Client: The target is ribonucleoside-diphosphate reductase from Streptomyces, possibly just one domain of it.

Target sequence: MAERFGDGTKWTTGEERAARLVPPRPPRRMESTTRSFAVGEGQGYLTVARTPDGRPAEVTVLMAKQGSTLAGMMDAVSTTVTRGLRHGVPLEAFVTEYVGMRFEPAGPTNDPEIRQVGSVLDYVGRRLALDHLPEGVRPSRDPE

Starting binder: MDDDDDDLESIMRLARAVIRFLRRIIEYILQSPDADPEDAEEMAEFAVDVLNRLLEELRRERRR

Co-folded model of the target and the binder:
């Protein structure tokens, strides 16, 4: 259909509409991958749950130091990203928003593919891009 | 953390980022040709929830 991307983009399809109309489903049917990360002095976990066809459907950023303001803010981010994905917002929108963000903690990471970042969200955006986006839509690995 | 002033500035940057992104997501969803009034109500409730979480975190930082 001509309402796809670029010249008639339709972000809501029959599958995506059905997913919105379906009552809460057990997340246990989706495969998920969890990666630990360290960014500067901060540590956490990035979990991505995928639909059976491999598309990210849920993204959770959990900071290791619970009870902190950063942990609470990352919970808000996780909820926002997951809600957007559930409604058909493409993952690229999140990546574009977060890559290049600067806030503490920042600095070296334990990820050899993403060695230096400006923030936890800069790291998360880059990791999501490398794992789930075609190379042509990825931000630069080393923006300066 | 050993840099409380940097923590506050970072929290403010993160809060602004969450708010900016929340706006973009809501605009994206409500601009869909399939959006209806129930989607707008759902998005408003979602926005209130996120903003309340941010407010709680900002109040916590101010008390430090």
């Amino acid at each position: 259909m001509a309402e796809r991307f670029g010249d008639g983009t339709k972000w809501t399809t029959g599958e995506e509409r059905a997913a919105r109309l379906v009552p809460p489903r057990p997340p246990r049917r989706m495969e998920s991958t969890t990666r630990s990360f360290a960014v500067g002095e901060g540590q956490g976990y990035l979990t991505v749950a995928r639909t059976p066809d491999g598309r990210p459907a849920e993204v959770t950023v959990l900071m290791a130091k619970q009870g902190s303001t950063l942990a609470g803010m990352m919970d808000a981010v996780s909820t926002t990203v997951t809600r957007g994905l559930r409604h058909g917002v493409p993952l690229e929108a999140f990546v574009t928003e977060y890559v290049g963000m600067r806030f503490e903690p920042a600095g070296p990471t334990n990820d050899p593919e993403i060695r230096q970042v400006g923030s936890v969200l800069d790291y998360v955006g880059r990791r999501l891009a490398l794992d789930h986006l075609p190379e042509g839509v990825r931000p630069s690995r080393d923006p300066e | 953390m050993d840099d409380d002033d940097d923590d506050l500035e970072s929290i403010m940057r993160l809060a602004r980022a969450v708010i900016r992104f929340l706006r973009r997501i809501i605009e994206y969803i409500l601009q869909s040709p399939d959006a209806d009034p129930e989607d707008a109500e759902e998005m408003a409730e979602f926005a209130v929830d996120v903003l309340n979480r941010l407010l709680e975190e900002l109040r916590r930082e101010r008390r430090r």

Consultant: Every structure and binding outcome here is computed, and none is measured.

Client: Is I11A with F21N predicted to improve on the starting binder?

Consultant: Yes, an improvement, so the pair becomes the incumbent, the best design so far. Both changes are in the binder's first helix. Ala11 still touches the target's Thr69. Phe21 lies against the target's Thr80, Val81, Phe94, Glu97 and Tyr98; the smaller Asn21 keeps Phe94 and hydrogen-bonds to Tyr98. The binder's Val18 now reaches the target's Ala76 and Val77, suggesting a closer fit, though neither change can be credited alone.

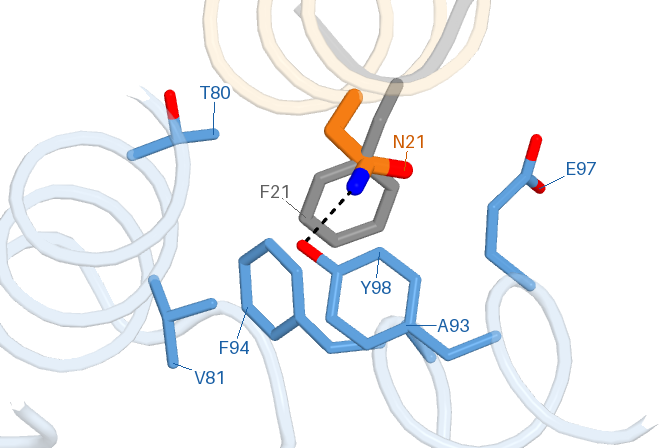
F21N near the target's Phe94 and Tyr98, with the old side chain gray, the new one orange and target residues blue. Only one of the repeated predictions is pictured each time, with dashes for its possible hydrogen bonds; a bond that most other predictions lack is treated as absent in the text.

Client: What is the expected impact of N21Y on binding strength?

Consultant: Predicted strength falls sharply, and Asn21 stays. Tyr21 contacts the target's Thr80, Phe94, Glu97 and Tyr98 but makes no hydrogen bond to Tyr98, and the binder's Val18 loses the target's Ala76 and Val77. As with the original phenylalanine, a ring here may prop the helix away from the surface.

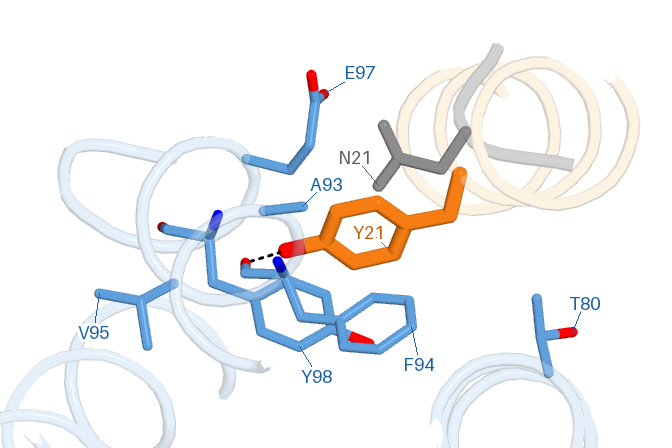
N21Y near the target's Phe94, Glu97 and Tyr98, with the old binder laid onto the new pose.

Client: Do D39N and F46M push the modelled affinity up or down?

Consultant: Far down, so both are dropped. In the incumbent's second helix, Asp39 touches the target's His87, and Phe46 rests on the target's Ala76 and Thr79. The variant cannot be placed reliably, so there are no new contacts to interpret, and the blame cannot be divided.

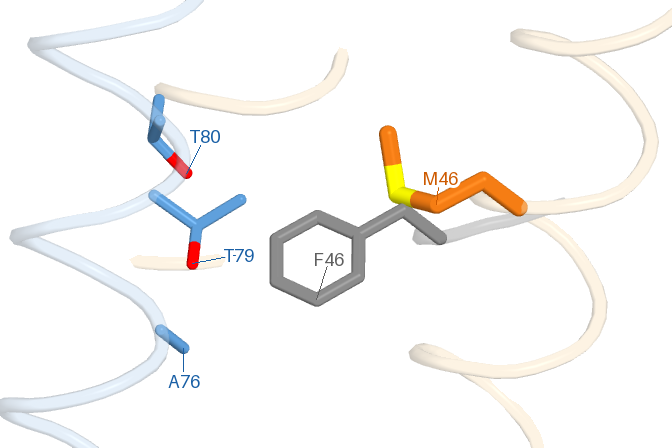
F46M near the target's Ala76, Thr79 and Thr80, with the variant laid onto the earlier design's pose.

Client: What is the predicted verdict on F46L: tighter, looser or the same?

Consultant: Much looser in the model, so Phe46 stays. Leu46 keeps the target's Ala76 and Thr79 and adds Thr80, while the binder's Val18 loses Ala76. That hardly explains so large a drop. Perhaps a broad, flat ring covers these small target side chains better than an aliphatic group does.

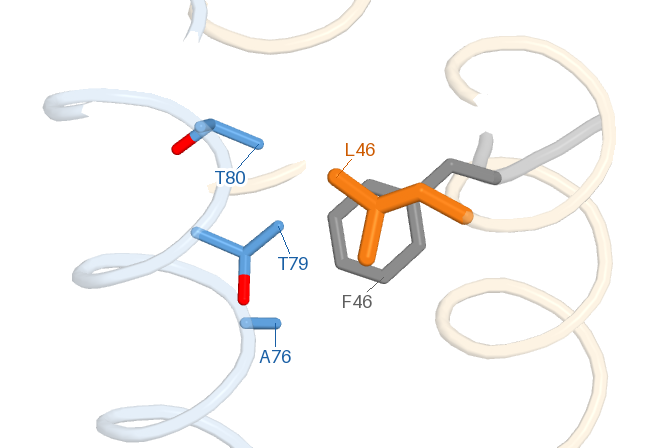
F46L beside the target's Ala76, Thr79 and Thr80.

Client: Does A17S leave predicted binding better or worse than the incumbent's?

Consultant: Better, and Ser17 is carried forward. Ala17, in the first helix, touches the target's Met101; serine instead hydrogen-bonds to the target's Glu97. The binder shifts, giving up the bond from its Asn21 to the target's Tyr98 and the salt bridge from its Arg24 to Glu97. A compact hydroxyl partner for that carboxylate may outweigh those losses.

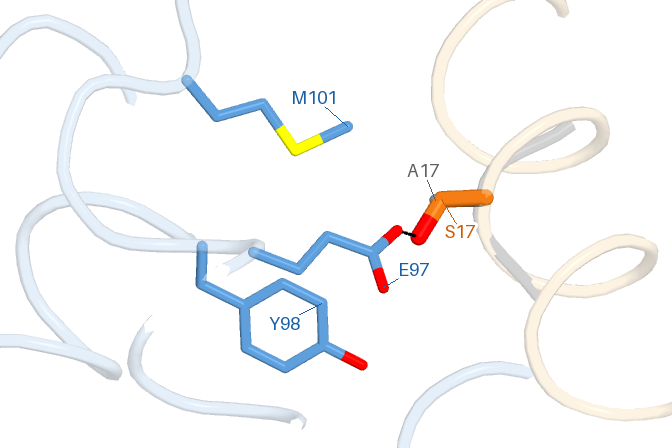
A17S near the target's Glu97, Tyr98 and Met101, with the old binder laid onto the new pose.

Client: Which is expected to bind more tightly, the I29L variant or the incumbent?

Consultant: The incumbent, by prediction, so Ile29 is kept in this step. It sits against the target's His87, which Leu29 only grazes. The binder's Leu22 also loses the target's Thr80, and its Phe46 loses Ala76, although the polar links lost in the previous step return. In this setting, leucine's different branching seems to loosen the packing.

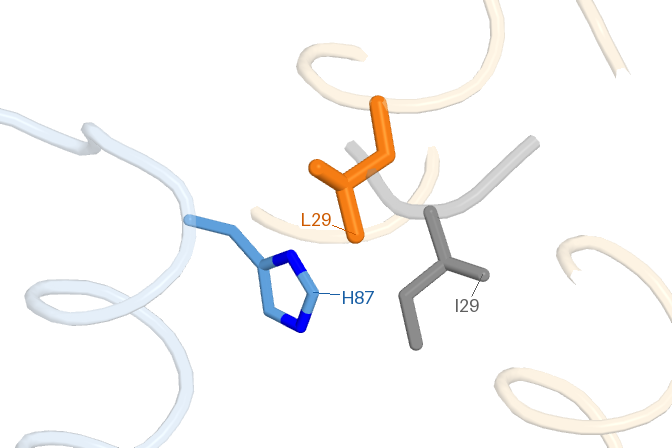
I29L beside the target's His87.

Client: Are L14M, N21G and I25S together a predicted improvement?

Consultant: No, a step backward, and none is kept. Met14 retains the target's Met73 and Phe103 but trades Met74 and Leu121 for Leu70. Gly21 loses asparagine's hydrogen bond, by now to the target's Glu97, and Ser25 only skims a surface where isoleucine meets the target's Thr80, Arg83, Gly84 and His87. The binder shifts too. Stripping so much side chain from the first helix plausibly leaves gaps, but the individual effects are unknown.

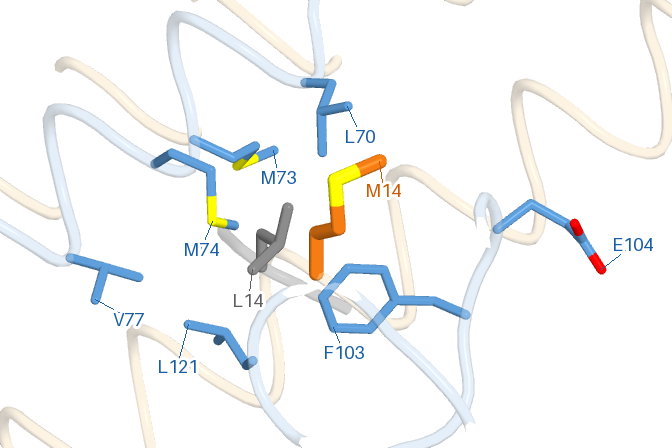
L14M among the target's Leu70, Met73, Met74, Phe103 and Leu121.

Client: How is S17R expected to affect binding strength?

Consultant: Predicted strength drops steeply, so Ser17 stays. Arg17 looks well connected: it forms a salt bridge with the target's Glu97, bonds to that residue's backbone and touches Tyr98 and Met101. But the binder moves, and its Ile25, Tyr28 and Glu42 lose the target's His87, Pro90 and Arg83, respectively. Accommodating a long side chain here probably costs more elsewhere than it earns locally.

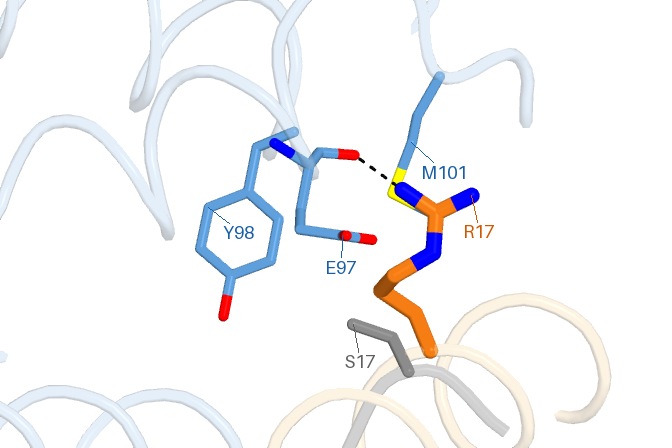
S17R beside the target's Glu97, Tyr98 and Met101.

Client: Which way do L14I and E61Q move the computed affinity?

Consultant: Up, and both join the incumbent. Ile14 meets the same hydrophobic target residues as leucine: Met73, Met74, Phe103 and Leu121. Position 61, late in the second helix, has no persistent contact before or after. The binder's Ser17 adds a contact with the target's Met101, but that says little about which change helps, or why.

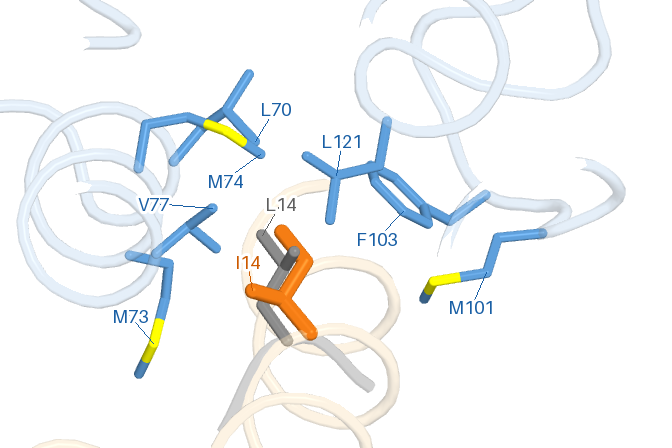
L14I among the target's Met73, Met74, Phe103 and Leu121.

Client: Is L58I modelled as tighter, looser or the same?

Consultant: About the same, so Leu58 remains. Neither side chain holds a lasting target contact in this comparison, which may be why the swap matters little. Elsewhere, the binder's Arg20 gains contact with the target's Glu97, and its Leu54 loses Met73.

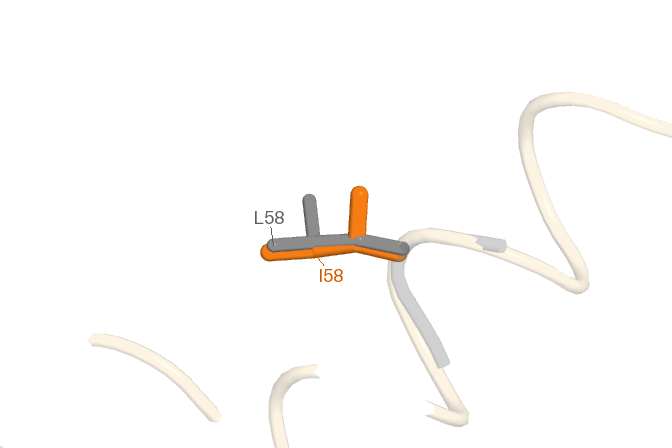
L58I, with the old binder laid onto the new pose and no target residue close enough to draw.

Client: With D6K, I29L and E57L, is binding expected to be better or worse?

Consultant: Better in the prediction, and all three are carried forward. Position 6 makes no consistent target contact either way. Leu29 now holds the target's His87, as isoleucine does. In the second helix, Glu57 merely brushes the target's Thr69, whereas Leu57 settles on Gly72 and Met73. Replacing a charge with a nonpolar group beside methionine is a plausible source of the gain, though it is not isolated. Since I29L loses on its own earlier, it may just be tolerated here.

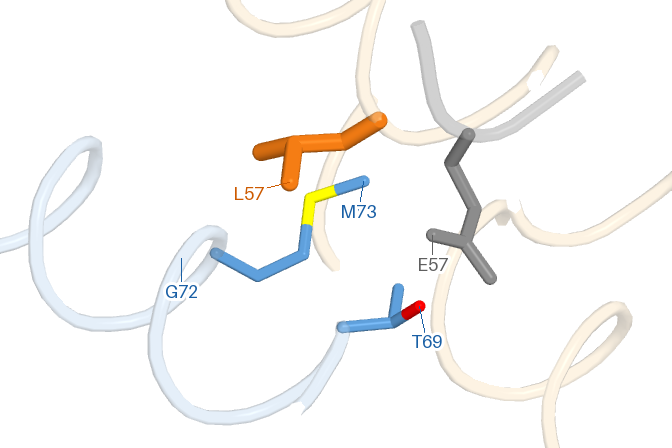
E57L near the target's Thr69, Gly72 and Met73, with the old binder laid onto the new pose.

Client: Between the incumbent and a variant with S17N, R20W and I25M, which is predicted to bind more tightly?

Consultant: The incumbent, which stays unchanged. Asn17 touches the target's Tyr98 and Met101 but lacks serine's hydrogen bond to Glu97. Trp20 still touches Glu97 but cannot replace arginine's salt bridge. Met25 keeps isoleucine's contacts and adds the target's Arg83, while the binder's Asn21 loses its restored bond to the target's Tyr98. The missing polar links are the likeliest cause.

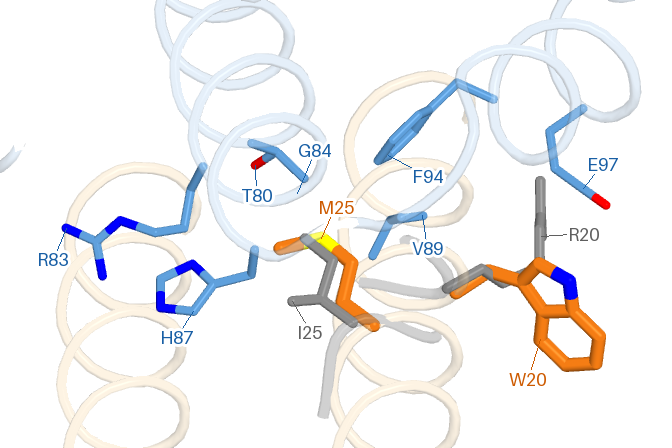
I25M and R20W near the target's Thr80, Gly84, Phe94 and Glu97.

Client: Does the prediction make R20N with E42W an improvement?

Consultant: No, a setback, and both are discarded. Asn20 offers the target's Glu97 a neutral hydrogen bond in place of a salt bridge. Trp42, in the second helix, leans on the target's Arg83, which glutamate scarcely reaches. Meanwhile the binder's Ile25 loses the target's Val89 and Phe94, and its Leu29 loses His87. Either the lost charge pair or the added bulk could be responsible.

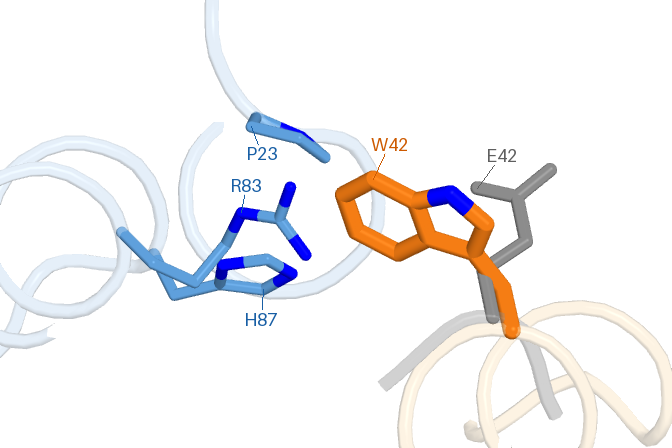
E42W near the target's Arg83 and His87, with the old binder laid onto the new pose.

Client: What does V50Q do to the modelled binding strength?

Consultant: It is essentially unaffected, so Val50 stays. Valine, in the second helix, just skirts the target's Thr79 and Thr80. Gln50 hydrogen-bonds to both and to the backbone of Ala76, and the binder's Arg53 also bonds to Thr79. Polar groups must give up water to form such bonds, which may cancel the benefit.

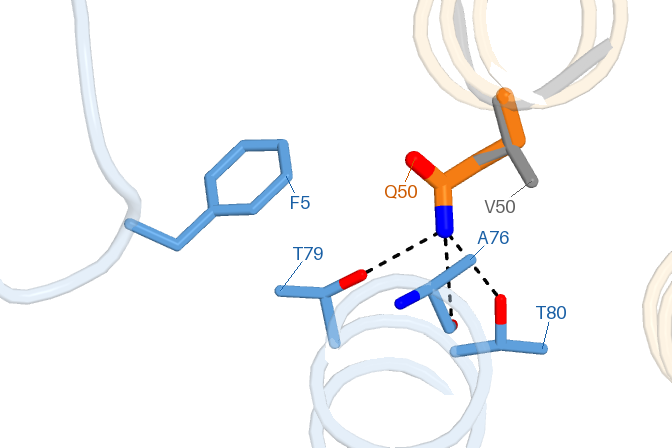
V50Q beside the target's Ala76, Thr79 and Thr80.

Client: Do R13K, Y28F and V50Q send the expected affinity up or down?

Consultant: Neither, it seems, and the incumbent stands. Lys13 keeps arginine's bond to the backbone of the target's Arg102 but loses Phe103. Phe28 still lies on the target's Gly88 and Val89, without tyrosine's bond to the Gly88 backbone. Gln50 repeats its hydrogen bonds. These effects could be small or could offset one another.

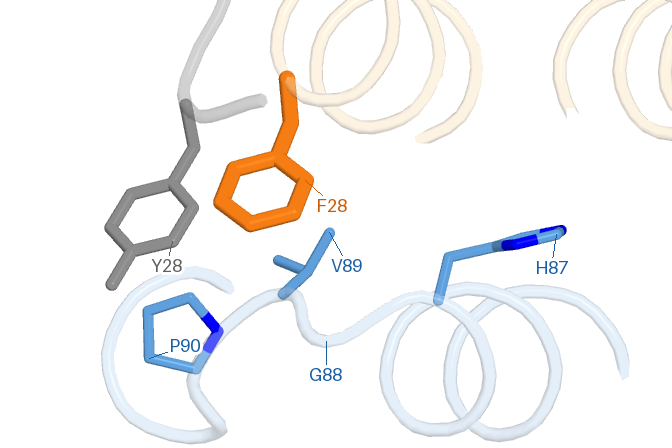
Y28F near the target's Gly88, Val89 and Pro90.

Client: And the predicted verdict on Y28F alone: tighter, looser or the same?

Consultant: Much the same, so Tyr28 is retained. The ring stays against the target's Gly88 and Val89, and only the hydroxyl's backbone bond disappears. That bond apparently adds little.

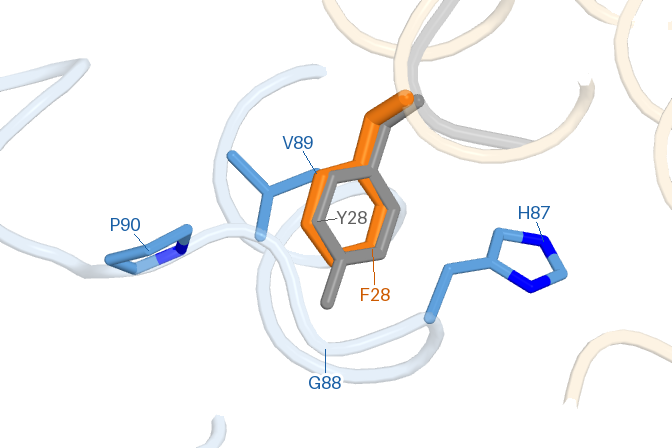
Y28F beside the target's loop residues Gly88, Val89 and Pro90.

Client: Do R24M, Y28F and Q31N leave computed binding better or worse?

Consultant: Neither; it looks about equal, and none is adopted. Met24 exchanges arginine's salt bridge to the target's Glu97 for contacts with Val89, Ala93 and Phe94, so nonpolar packing may compensate for the charge pair. Phe28 behaves as before, and position 31 has no regular target contact with either side chain.

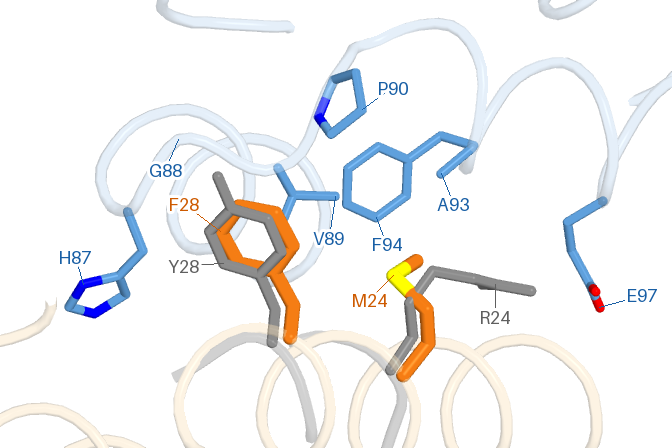
Y28F and R24M near the target's Gly88, Val89, Ala93, Phe94 and Glu97.

Client: Which design comes out best overall?

Consultant: The incumbent, carrying D6K, I11A, L14I, A17S, F21N, I29L, E57L and E61Q. It is predicted to bind far better than the starting binder, with a confidently modelled interface.

Final binder: MDDDDKDLESAMRIARSVIRNLRRIIEYLLQSPDADPEDAEEMAEFAVDVLNRLLELLRRQRRR

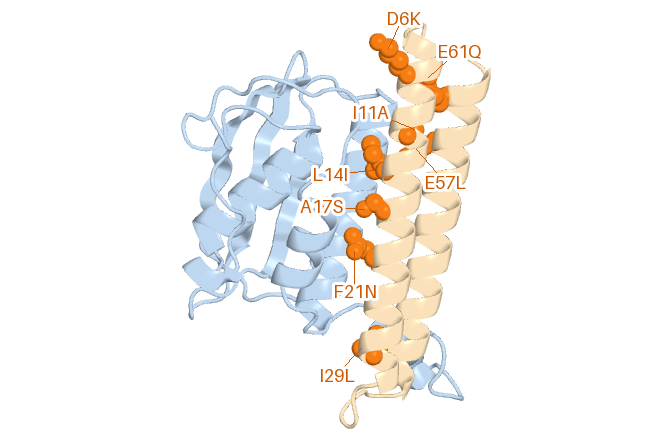
The whole final complex, with the target pale blue, the binder pale orange and side chains that differ from the start as orange spheres.

Client: What does this target want from a binder?

Consultant: The predictions favor nonpolar packing along the target's helix from Met73 to His87, with compact polar partners for its Glu97 and Tyr98. On the binder, that means branched hydrophobic residues at 14, against the target's Met73, Met74 and Phe103, and at 25, against Thr80, Gly84, Val89 and Phe94. The binder's Val18 and Leu57 extend this packing, and its Phe46 covers the target's Thr79, Thr80 and Arg83.

They also favor serine at binder position 17, asparagine at 21 and, less certainly, arginine at 20. Positions 24, 28, 50 and 58 accept the alternatives tried without predicted gain, while the choice at 29 seems to depend on context.

The predictions argue against arginine at 17, tyrosine at 21, leucine at 46, and combinations that strip side chains from 21 and 25 or remove the polar links to the target's Glu97 from 17 and 20. Extra contacts alone are a poor guide: what seems to count is a side chain that fits without unseating the rest of the binder.